# Shaping a minibinder against a fungal ABM domain protein

A phenylalanine, side by side with a second in a short helix near the start of the chain, marks this site on an ABM domain-containing protein from Dikarya. The binder is a 79-residue miniprotein that presents two helices and their connecting loop. All structures and binding effects here come from calculation, not experiment.

Target: MSEGQPDTPSQTRSTPYSFFKDTHSVDPDSGFVTAIPTLPETDDFCVYGTIHAHPQHADALEAVYAETTRLAQSEPGTVYYCICRDGDDPTMFHMFERYKGKQGFDAHNAQPVIQKLVNESGYLKGVKAKFAIPGLRSAKDQGDQEAR

Starting binder: MTDEERRDLIDMLNEALSKMINLLENAGSKIMAKMIVKIELREAKEALADLKENAKPEDAADLAEAERKLAEVERYLAE

Modelled complex:
């Protein structure tokens, strides 16, 4: 009598290729990285998730994220930007971000430092992201709109 | 590469390429979609090359489909 196979047989891969299934996702259908929803044009939304670095590049990636964190302080479309390195796995980073609509999000990602990171560096092994939509307005935004 | 590994890789590659096309066609941010696809595409190209090195006649249709999808992905990225 053979045992059933209720476990996740798709996790037993014998090749080096991961294809969107890179580590730490509890549910690959949860919307992480495999879908980018229609983003609000003006209302805030949040993005959170993980970024996986190749091990030999993880320190360099941290330095890039120190720079993007500094730049985010002056980005008018970025409400909150926090990237943290995992406390246990030095190749994993966590992101927690909030943007003023699609324009703010796209402007942040169009920055030369981020485009160079993605297109040229080879530091990134994968990105998994979840979008929390519609975004609740921050207290800063609500105060600004009420005064105007 | 065993027969099981080859079949699994063919399936994974075709699924990944379909997800890339879906992201490029339907994502709410074209910039974000291109970024994600570029990260994943390197691995897909390597996988396709490995599969061609190990191909068997029964793989021909699936490999042709993967090549078609890869070409479509690169067309989107060139825009």
């Amino acid at each position: 009598m053979s045992e059933g196979q209720p476990d996740t047989p798709s996790q037993t891969r014998s090749t080096p290729y991961s294809f969107f299934k890179d580590t730490h996702s509890v549910d690959p259908d949860s919307g992480f990285v495999t879908a980018i929803p229609t983003l609000p044009e003006t209302d805030d939304f949040c993005v959170y998730g993980t970024i996986h670095a190749h091990p030999q590049h993880a320190d360099a990636l941290e330095a890039v994220y120190a720079e993007t964190t500094r730049l985010a302080q002056s980005e008018p479309g970025t409400v909150y930007y926090c990237i943290c390195r995992d406390g246990d796995d030095p190749t994993m980073f966590h992101m927690f971000e909030r943007y003023k609509g699609k324009q703010g999000f796209d402007a942040h990602n169009a920055q030369p430092v981020i485009q160079k990171l993605v297109n040229e560096s080879g530091y990134l092994k994968g990105v998994k992201a979840k979008f929390a939509i519609p975004g609740l307005r921050s207290a800063k935004d609500q105060g600004d709109q009420e005064a105007r | 590469m065993t027969d099981e590994e080859r079949r699994d890789l063919i399936d994974m590659l075709n699924e990944a390429l379909s997800k890339m096309i879906n992201l490029l066609e339907n994502a709410g941010s074209k910039i974000m979609a291109k970024m994600i696809v570029k990260i994943e595409l390197r691995e897909a190209k390597e996988a396709l090359a490995d599969l061609k090195e190990n191909a068997k006649p029964e793989d021909a249709a699936d490999l042709a489909e993967a090549e078609r999808k890869l070409a479509e992905v690169e067309r989107y990225l060139a825009e």

Each trial alters the incumbent, the best design so far. Swapped residues always belong to the binder, and the residues they touch belong to the target.

## The helices and their connecting loop

Trial 1. What does isoleucine in place of Leu23, in the first helix, do?

Result: The swap is computed to be neutral. Leucine touches the target's Phe20, Thr34 and Ile36, while isoleucine, branching nearer the backbone, keeps only Phe20. The lost contacts seem to matter little.

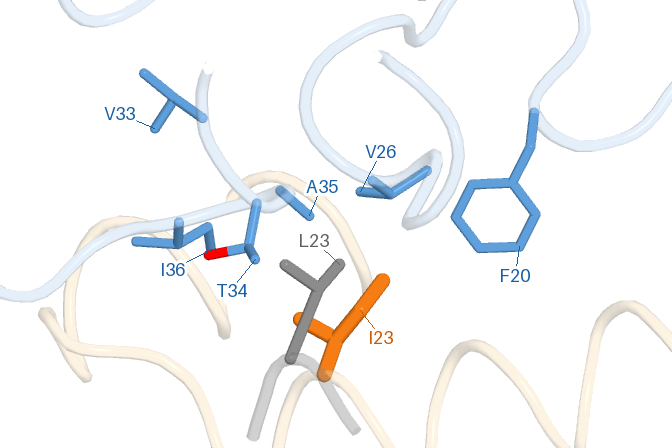
Isoleucine in place of Leu23 near Phe20, Thr34 and Ile36, with the old side chain gray, the new one orange and target residues blue. These views use one predicted model apiece and draw its polar contacts as dashes; the text goes by what most predictions agree on, which may be fewer bonds.

Trial 2. What about methionine in place of Leu23, with arginine in place of Glu43 in the second helix?

Result: The modelled interface holds level. Methionine keeps nonpolar contact with Phe20 and Ile36. Arginine still touches Phe19 but gives up Tyr17 and glutamate's hydrogen bonds to Ser18 and Phe19.

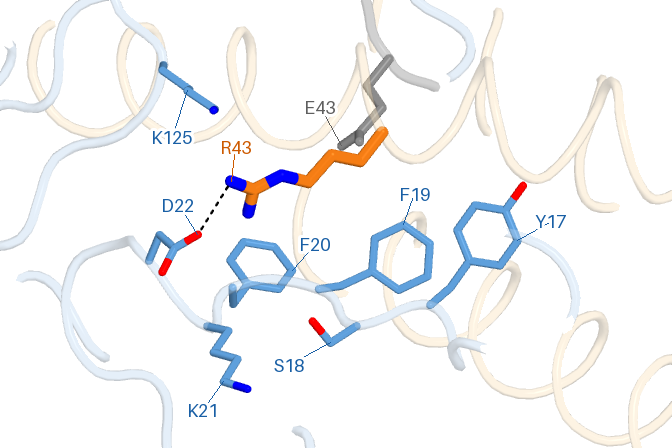
Arginine in place of Glu43 near Tyr17, Ser18 and Phe19.

Trial 3. How does valine in place of Ile31, early in the second helix, fare?

Result: The predicted effect is neutral. One carbon shorter, valine retains Asn109 and loses Asp106, polar neighbors that probably offer little reward for nonpolar bulk.

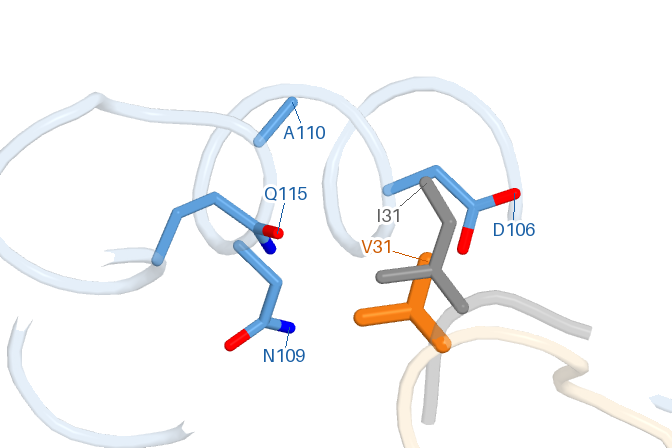
Valine in place of Ile31 near Asp106 and Asn109.

Trial 4. What follows from tyrosine in place of Ile39, midway along that helix?

Result: The swap is computed to be unfavorable. Isoleucine rests against Leu124, but the variant cannot be placed reliably on the target. The rigid ring may need more room than is available.

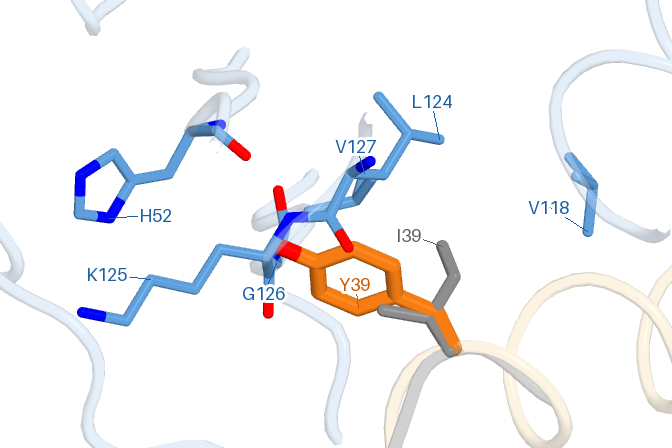
Tyrosine in place of Ile39 near Leu124 and Lys125, with the variant laid onto the earlier design's pose.

Trial 5. What happens with phenylalanine in place of Glu5 and glutamate in place of Ala27?

Result: Together they are computed to be neutral. Near the binder's N-terminus, the ring turns a glancing contact with Thr15 into a closer one. In the loop, glutamate touches Ile36 as alanine did, though binder Gly28 loses its backbone hydrogen bond to that residue.

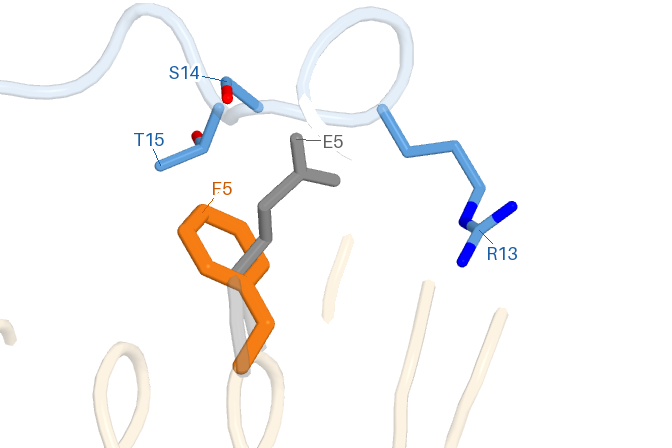
Phenylalanine in place of Glu5 near Ser14 and Thr15.

Trial 6. What does serine in place of Ile39 do?

Result: The modelled interface is about as good as before. Serine keeps Leu124 and adds Gly126. Taken with the tyrosine trial, this suggests that the position tolerates shrinking better than enlargement.

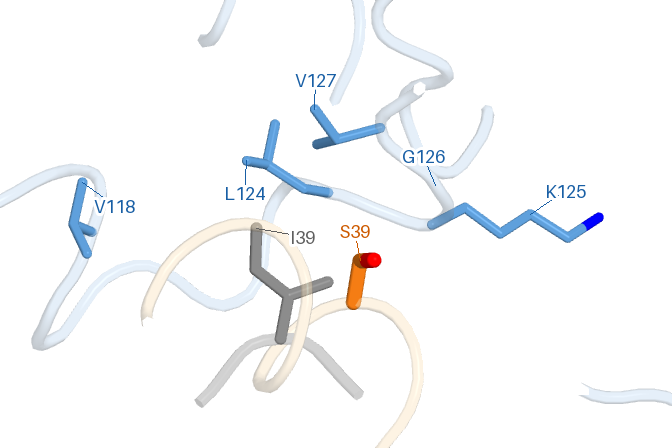
Serine in place of Ile39 near Leu124 and Gly126.

Trial 7. How does arginine in place of Ser29, in the loop, fare?

Result: The modelled interface deteriorates. Serine sits against Phe105 and hydrogen-bonds to Asp106. Arginine could in principle pair with that aspartate, yet no dependable arrangement emerges, perhaps because the side chain is too long.

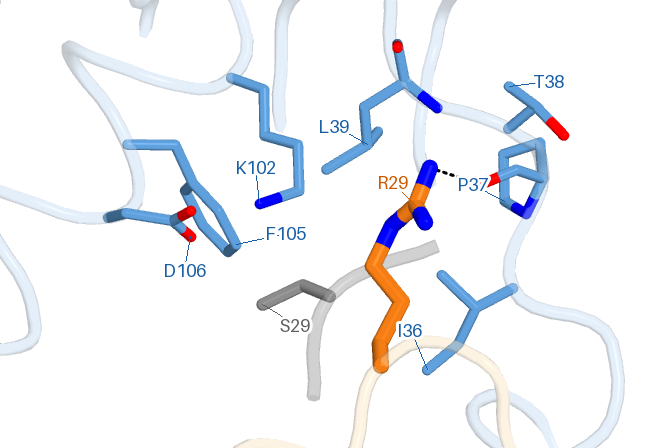
Arginine in place of Ser29 near Phe105 and Asp106.

Trial 8. What about isoleucine in place of Ala27, with proline in place of Glu40 in the second helix?

Result: The pair is computed to be unfavorable, and the binder's position becomes uncertain. In the incumbent, alanine touches Ile36 and glutamate hydrogen-bonds to the backbone of Phe20. Proline tends to break helices, which makes it a suspect, but neither swap is tested alone.

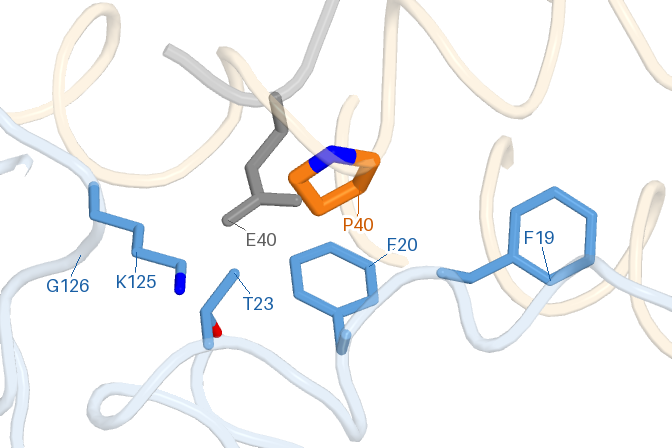
Proline in place of Glu40 near Phe19 and Phe20.

Trial 9. What comes of aspartate in place of Ser29 and proline in place of Ile31?

Result: The modelled interface deteriorates, leaving no trustworthy pose. Aspartate would put negative charge beside Asp106, serine's hydrogen-bond partner. Proline might disturb the helix start, where isoleucine meets Asp106 and Asn109. Either could be responsible.

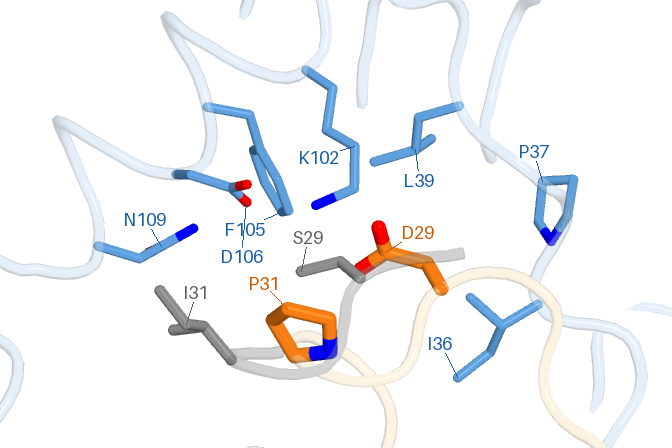
Aspartate in place of Ser29 and proline in place of Ile31 near Phe105, Asp106 and Asn109.

## The second helix and the flanking loop

Trial 10. What does serine in place of Glu43 do?

Result: The swap is computed to be neutral. Like arginine, serine keeps Phe19 while losing Tyr17 and the hydrogen bonds to Ser18 and Phe19. Those bonds appear dispensable, perhaps because water can replace them.

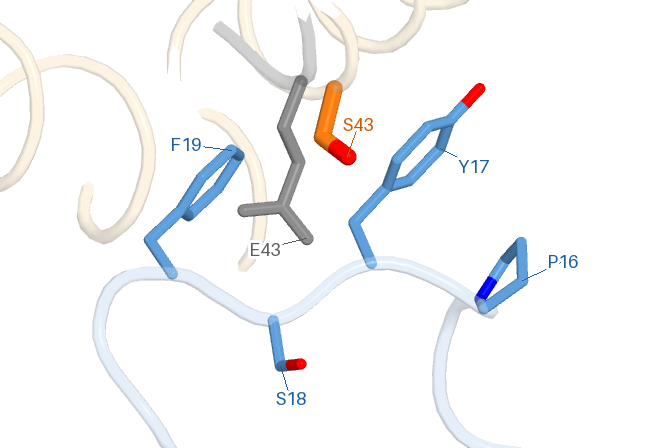
Serine in place of Glu43 near Tyr17, Ser18 and Phe19.

Trial 11. How does tyrosine in place of Met35 fare?

Result: The modelled interface is essentially unchanged in quality. Methionine touches Asn109, Ile114 and Val118. Tyrosine keeps Val118 and trades the others for Leu124 and Val127, apparently an even exchange.

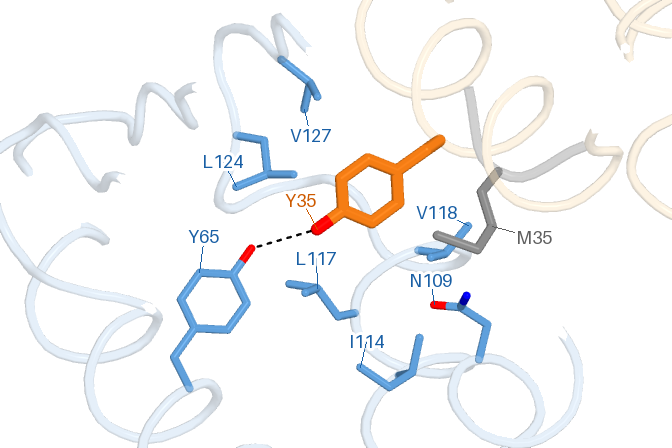
Tyrosine in place of Met35 near Val118, Leu124 and Val127.

Trial 12. And alanine in place of Met35?

Result: This too is computed to be neutral. Alanine reaches only Val118. With both small and large side chains tolerated, the position seems to contribute little through size.

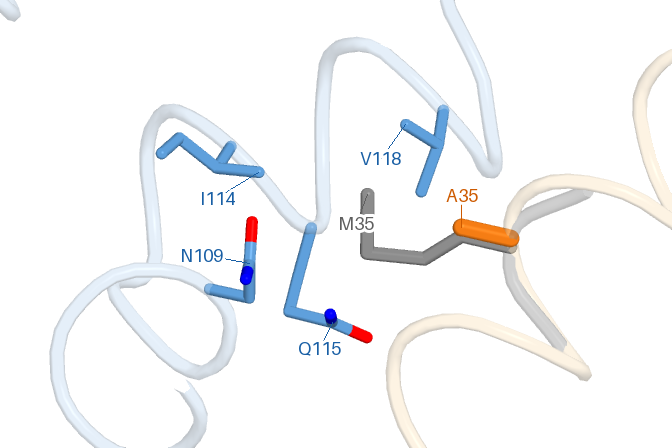
Alanine in place of Met35 near Asn109, Ile114 and Val118.

Trial 13. What happens with lysine in place of Leu9, in the first helix, and phenylalanine in place of Gly28, in the loop?

Result: The combination is computed to be unfavorable, with no reliable placement. Leucine lies against Tyr17 and Phe19, where charge may be unwelcome. Glycine makes backbone hydrogen bonds with Ile36 and Pro37, a close approach that a ring could obstruct. The two effects cannot be separated.

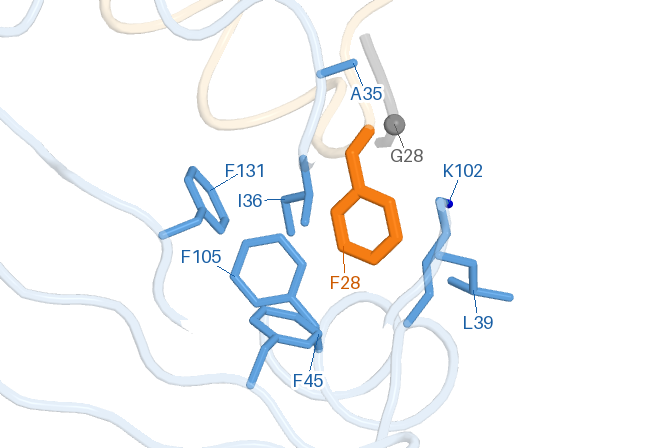
Phenylalanine in place of Gly28 near Ile36, Leu39 and Phe105.

Trial 14. What does phenylalanine in place of Met32 do?

Result: The modelled interface improves, and this design becomes the incumbent. Methionine touches Ile36 and Phe105; the ring keeps Phe105 and reaches Met95, Ala129 and Phe131. A flat, rigid side chain plausibly fills this aromatic-lined hollow better, even though the binder's first helix loses some contact with Phe19 and Phe20.

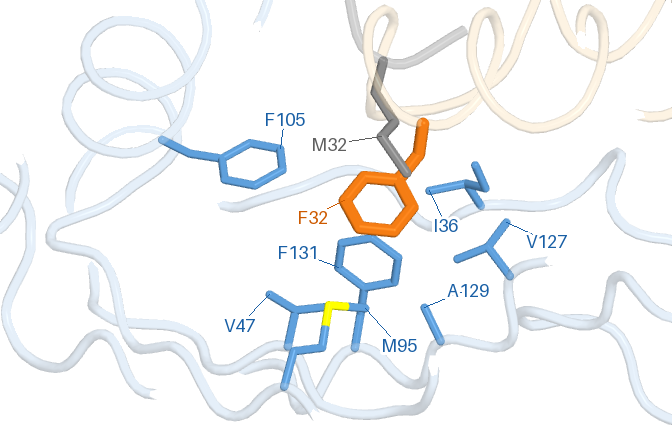
Phenylalanine in place of Met32 near Met95, Phe105, Ala129 and Phe131.

## The first helix and its neighbor

Trial 15. How does lysine in place of Leu23 fare?

Result: The swap is computed to be strongly unfavorable, and the pose becomes unreliable. In this incumbent, leucine rests on Val33. Since isoleucine and methionine are tolerated in the starting design, the likely problem is charge against a nonpolar surface.

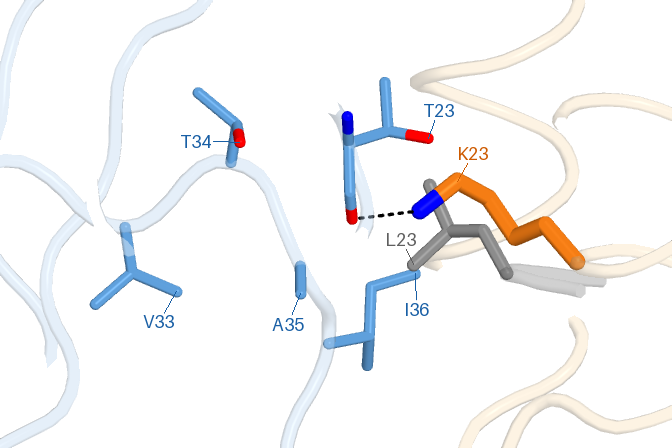
Lysine in place of Leu23 near Val33, Thr34 and Ile36.

Trial 16. What about glutamate in place of Asp8, with tyrosine in place of Glu43?

Result: The pair is computed to be favorable, and both swaps join the incumbent. Position 8 merely brushes Ser14 instead of Arg13. Tyrosine gives up Tyr17 and the Ser18 hydrogen bond but lies against Phe19, His54 and Lys125, hydrogen-bonding to His54 and the backbone of Leu124. A ring with a polar tip suits such mixed surroundings, although its contribution is not isolated.

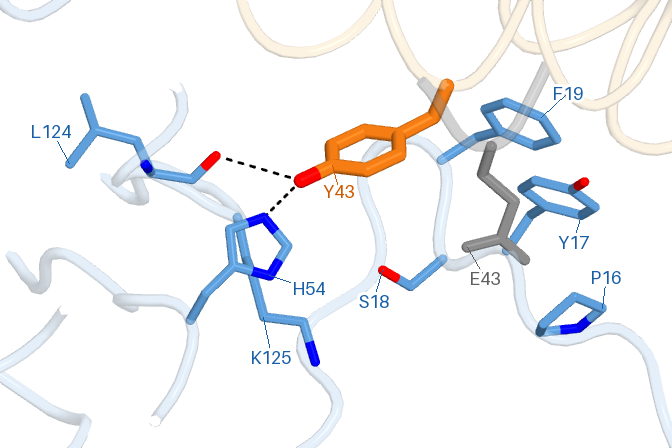
Tyrosine in place of Glu43 near Phe19, His54, Leu124 and Lys125.

Trial 17. What does tyrosine in place of Glu5 do?

Result: The modelled interface neither improves nor deteriorates appreciably. Glutamate grazes Ser14 and Thr15, and tyrosine grazes Thr15 and Tyr17, so the position looks peripheral.

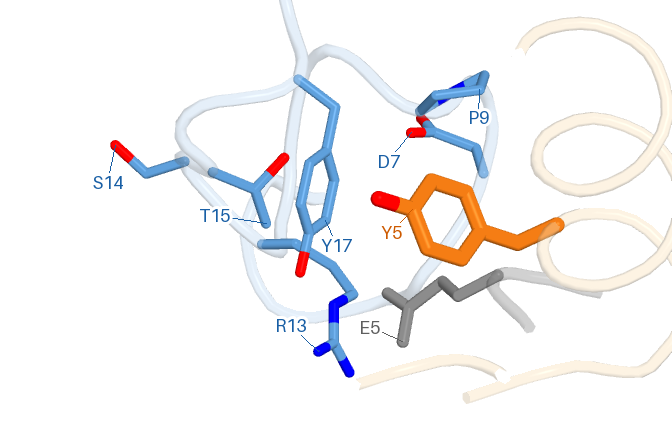
Tyrosine in place of Glu5 near Ser14, Thr15 and Tyr17.

Trial 18. What follows from glutamine in place of Glu8 and valine in place of Ala33?

Result: The modelled interface deteriorates sharply, and the binder cannot be positioned with confidence. The old residues only skim Ser14 and Ile36, respectively, so contacts do not explain the loss. Valine's weaker helix preference or the removed charge might contribute.

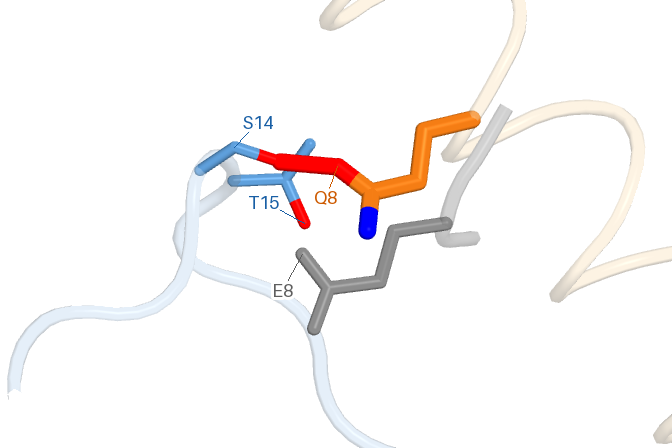
Glutamine in place of Glu8 near Ser14 and Thr15.

Trial 19. How does alanine in place of Glu40 fare?

Result: The swap is computed to be favorable and is carried forward. Glutamate touches Phe20 and hydrogen-bonds to its backbone, whereas alanine meets the target's Phe32. The pose shifts: binder Glu8 forms a salt bridge with Lys21, and binder Leu9 reaches Phe20. Removing a charge from among aromatic rings, with a helix-friendly replacement, may allow better seating.

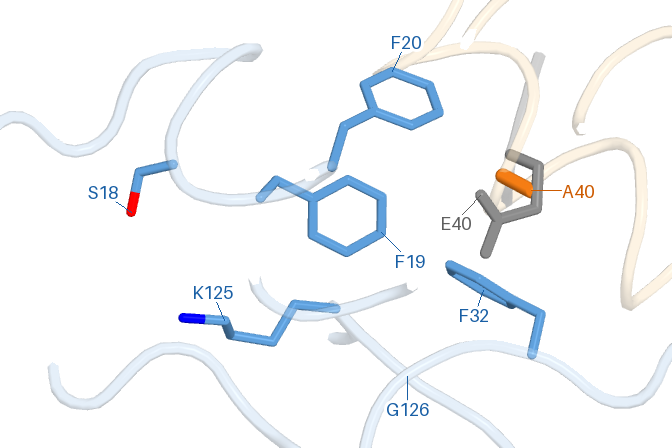
Alanine in place of Glu40 near the target's Phe19, Phe20 and Phe32.

## The whole interface

The best design carries glutamate in place of Asp8, phenylalanine in place of Met32, alanine in place of Glu40 and tyrosine in place of Glu43. Its interface is modelled with confidence and predicted to be far better than the starting one.

Final binder: MTDEERRELIDMLNEALSKMINLLENAGSKIFAKMIVKIALRYAKEALADLKENAKPEDAADLAEAERKLAEVERYLAE

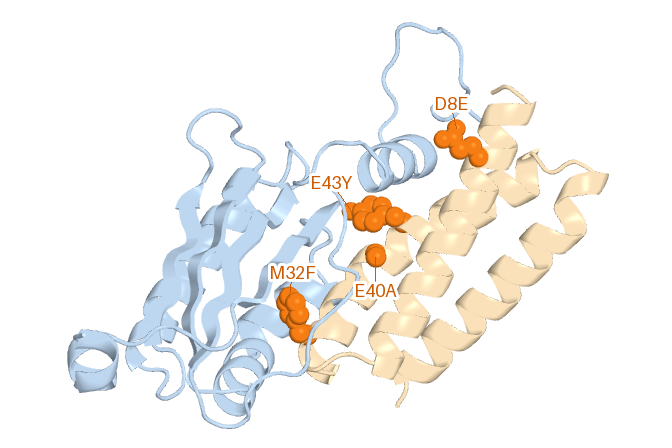
The final complex, with the target pale blue, the binder pale orange and side chains that differ from the start as orange spheres.

The predictions favor an aromatic ring at binder position 32, facing the target's Phe105, Ala129 and Phe131, and a small helix-forming residue at 40, facing the target's Phe32. They also favor tyrosine at 43, reaching His54 and Leu124, tested only together with glutamate at 8, which ends up paired with Lys21.

The binder's first helix should keep nonpolar side chains toward the target's Tyr17, Phe20 and Ile36. Its loop appears best served by Gly28 and Ser29, which hydrogen-bond to Ile36 and Asp106. Positions 5 and 35 are permissive.

The predictions disfavor lysine at 23, arginine at 29 and tyrosine at 39. Proline in the second helix, charge at 9, bulk at 28, aspartate at 29, isoleucine at 27, glutamine at 8 and valine at 33 also warrant caution, though each is unfavorable only as part of a pair and is never tested alone.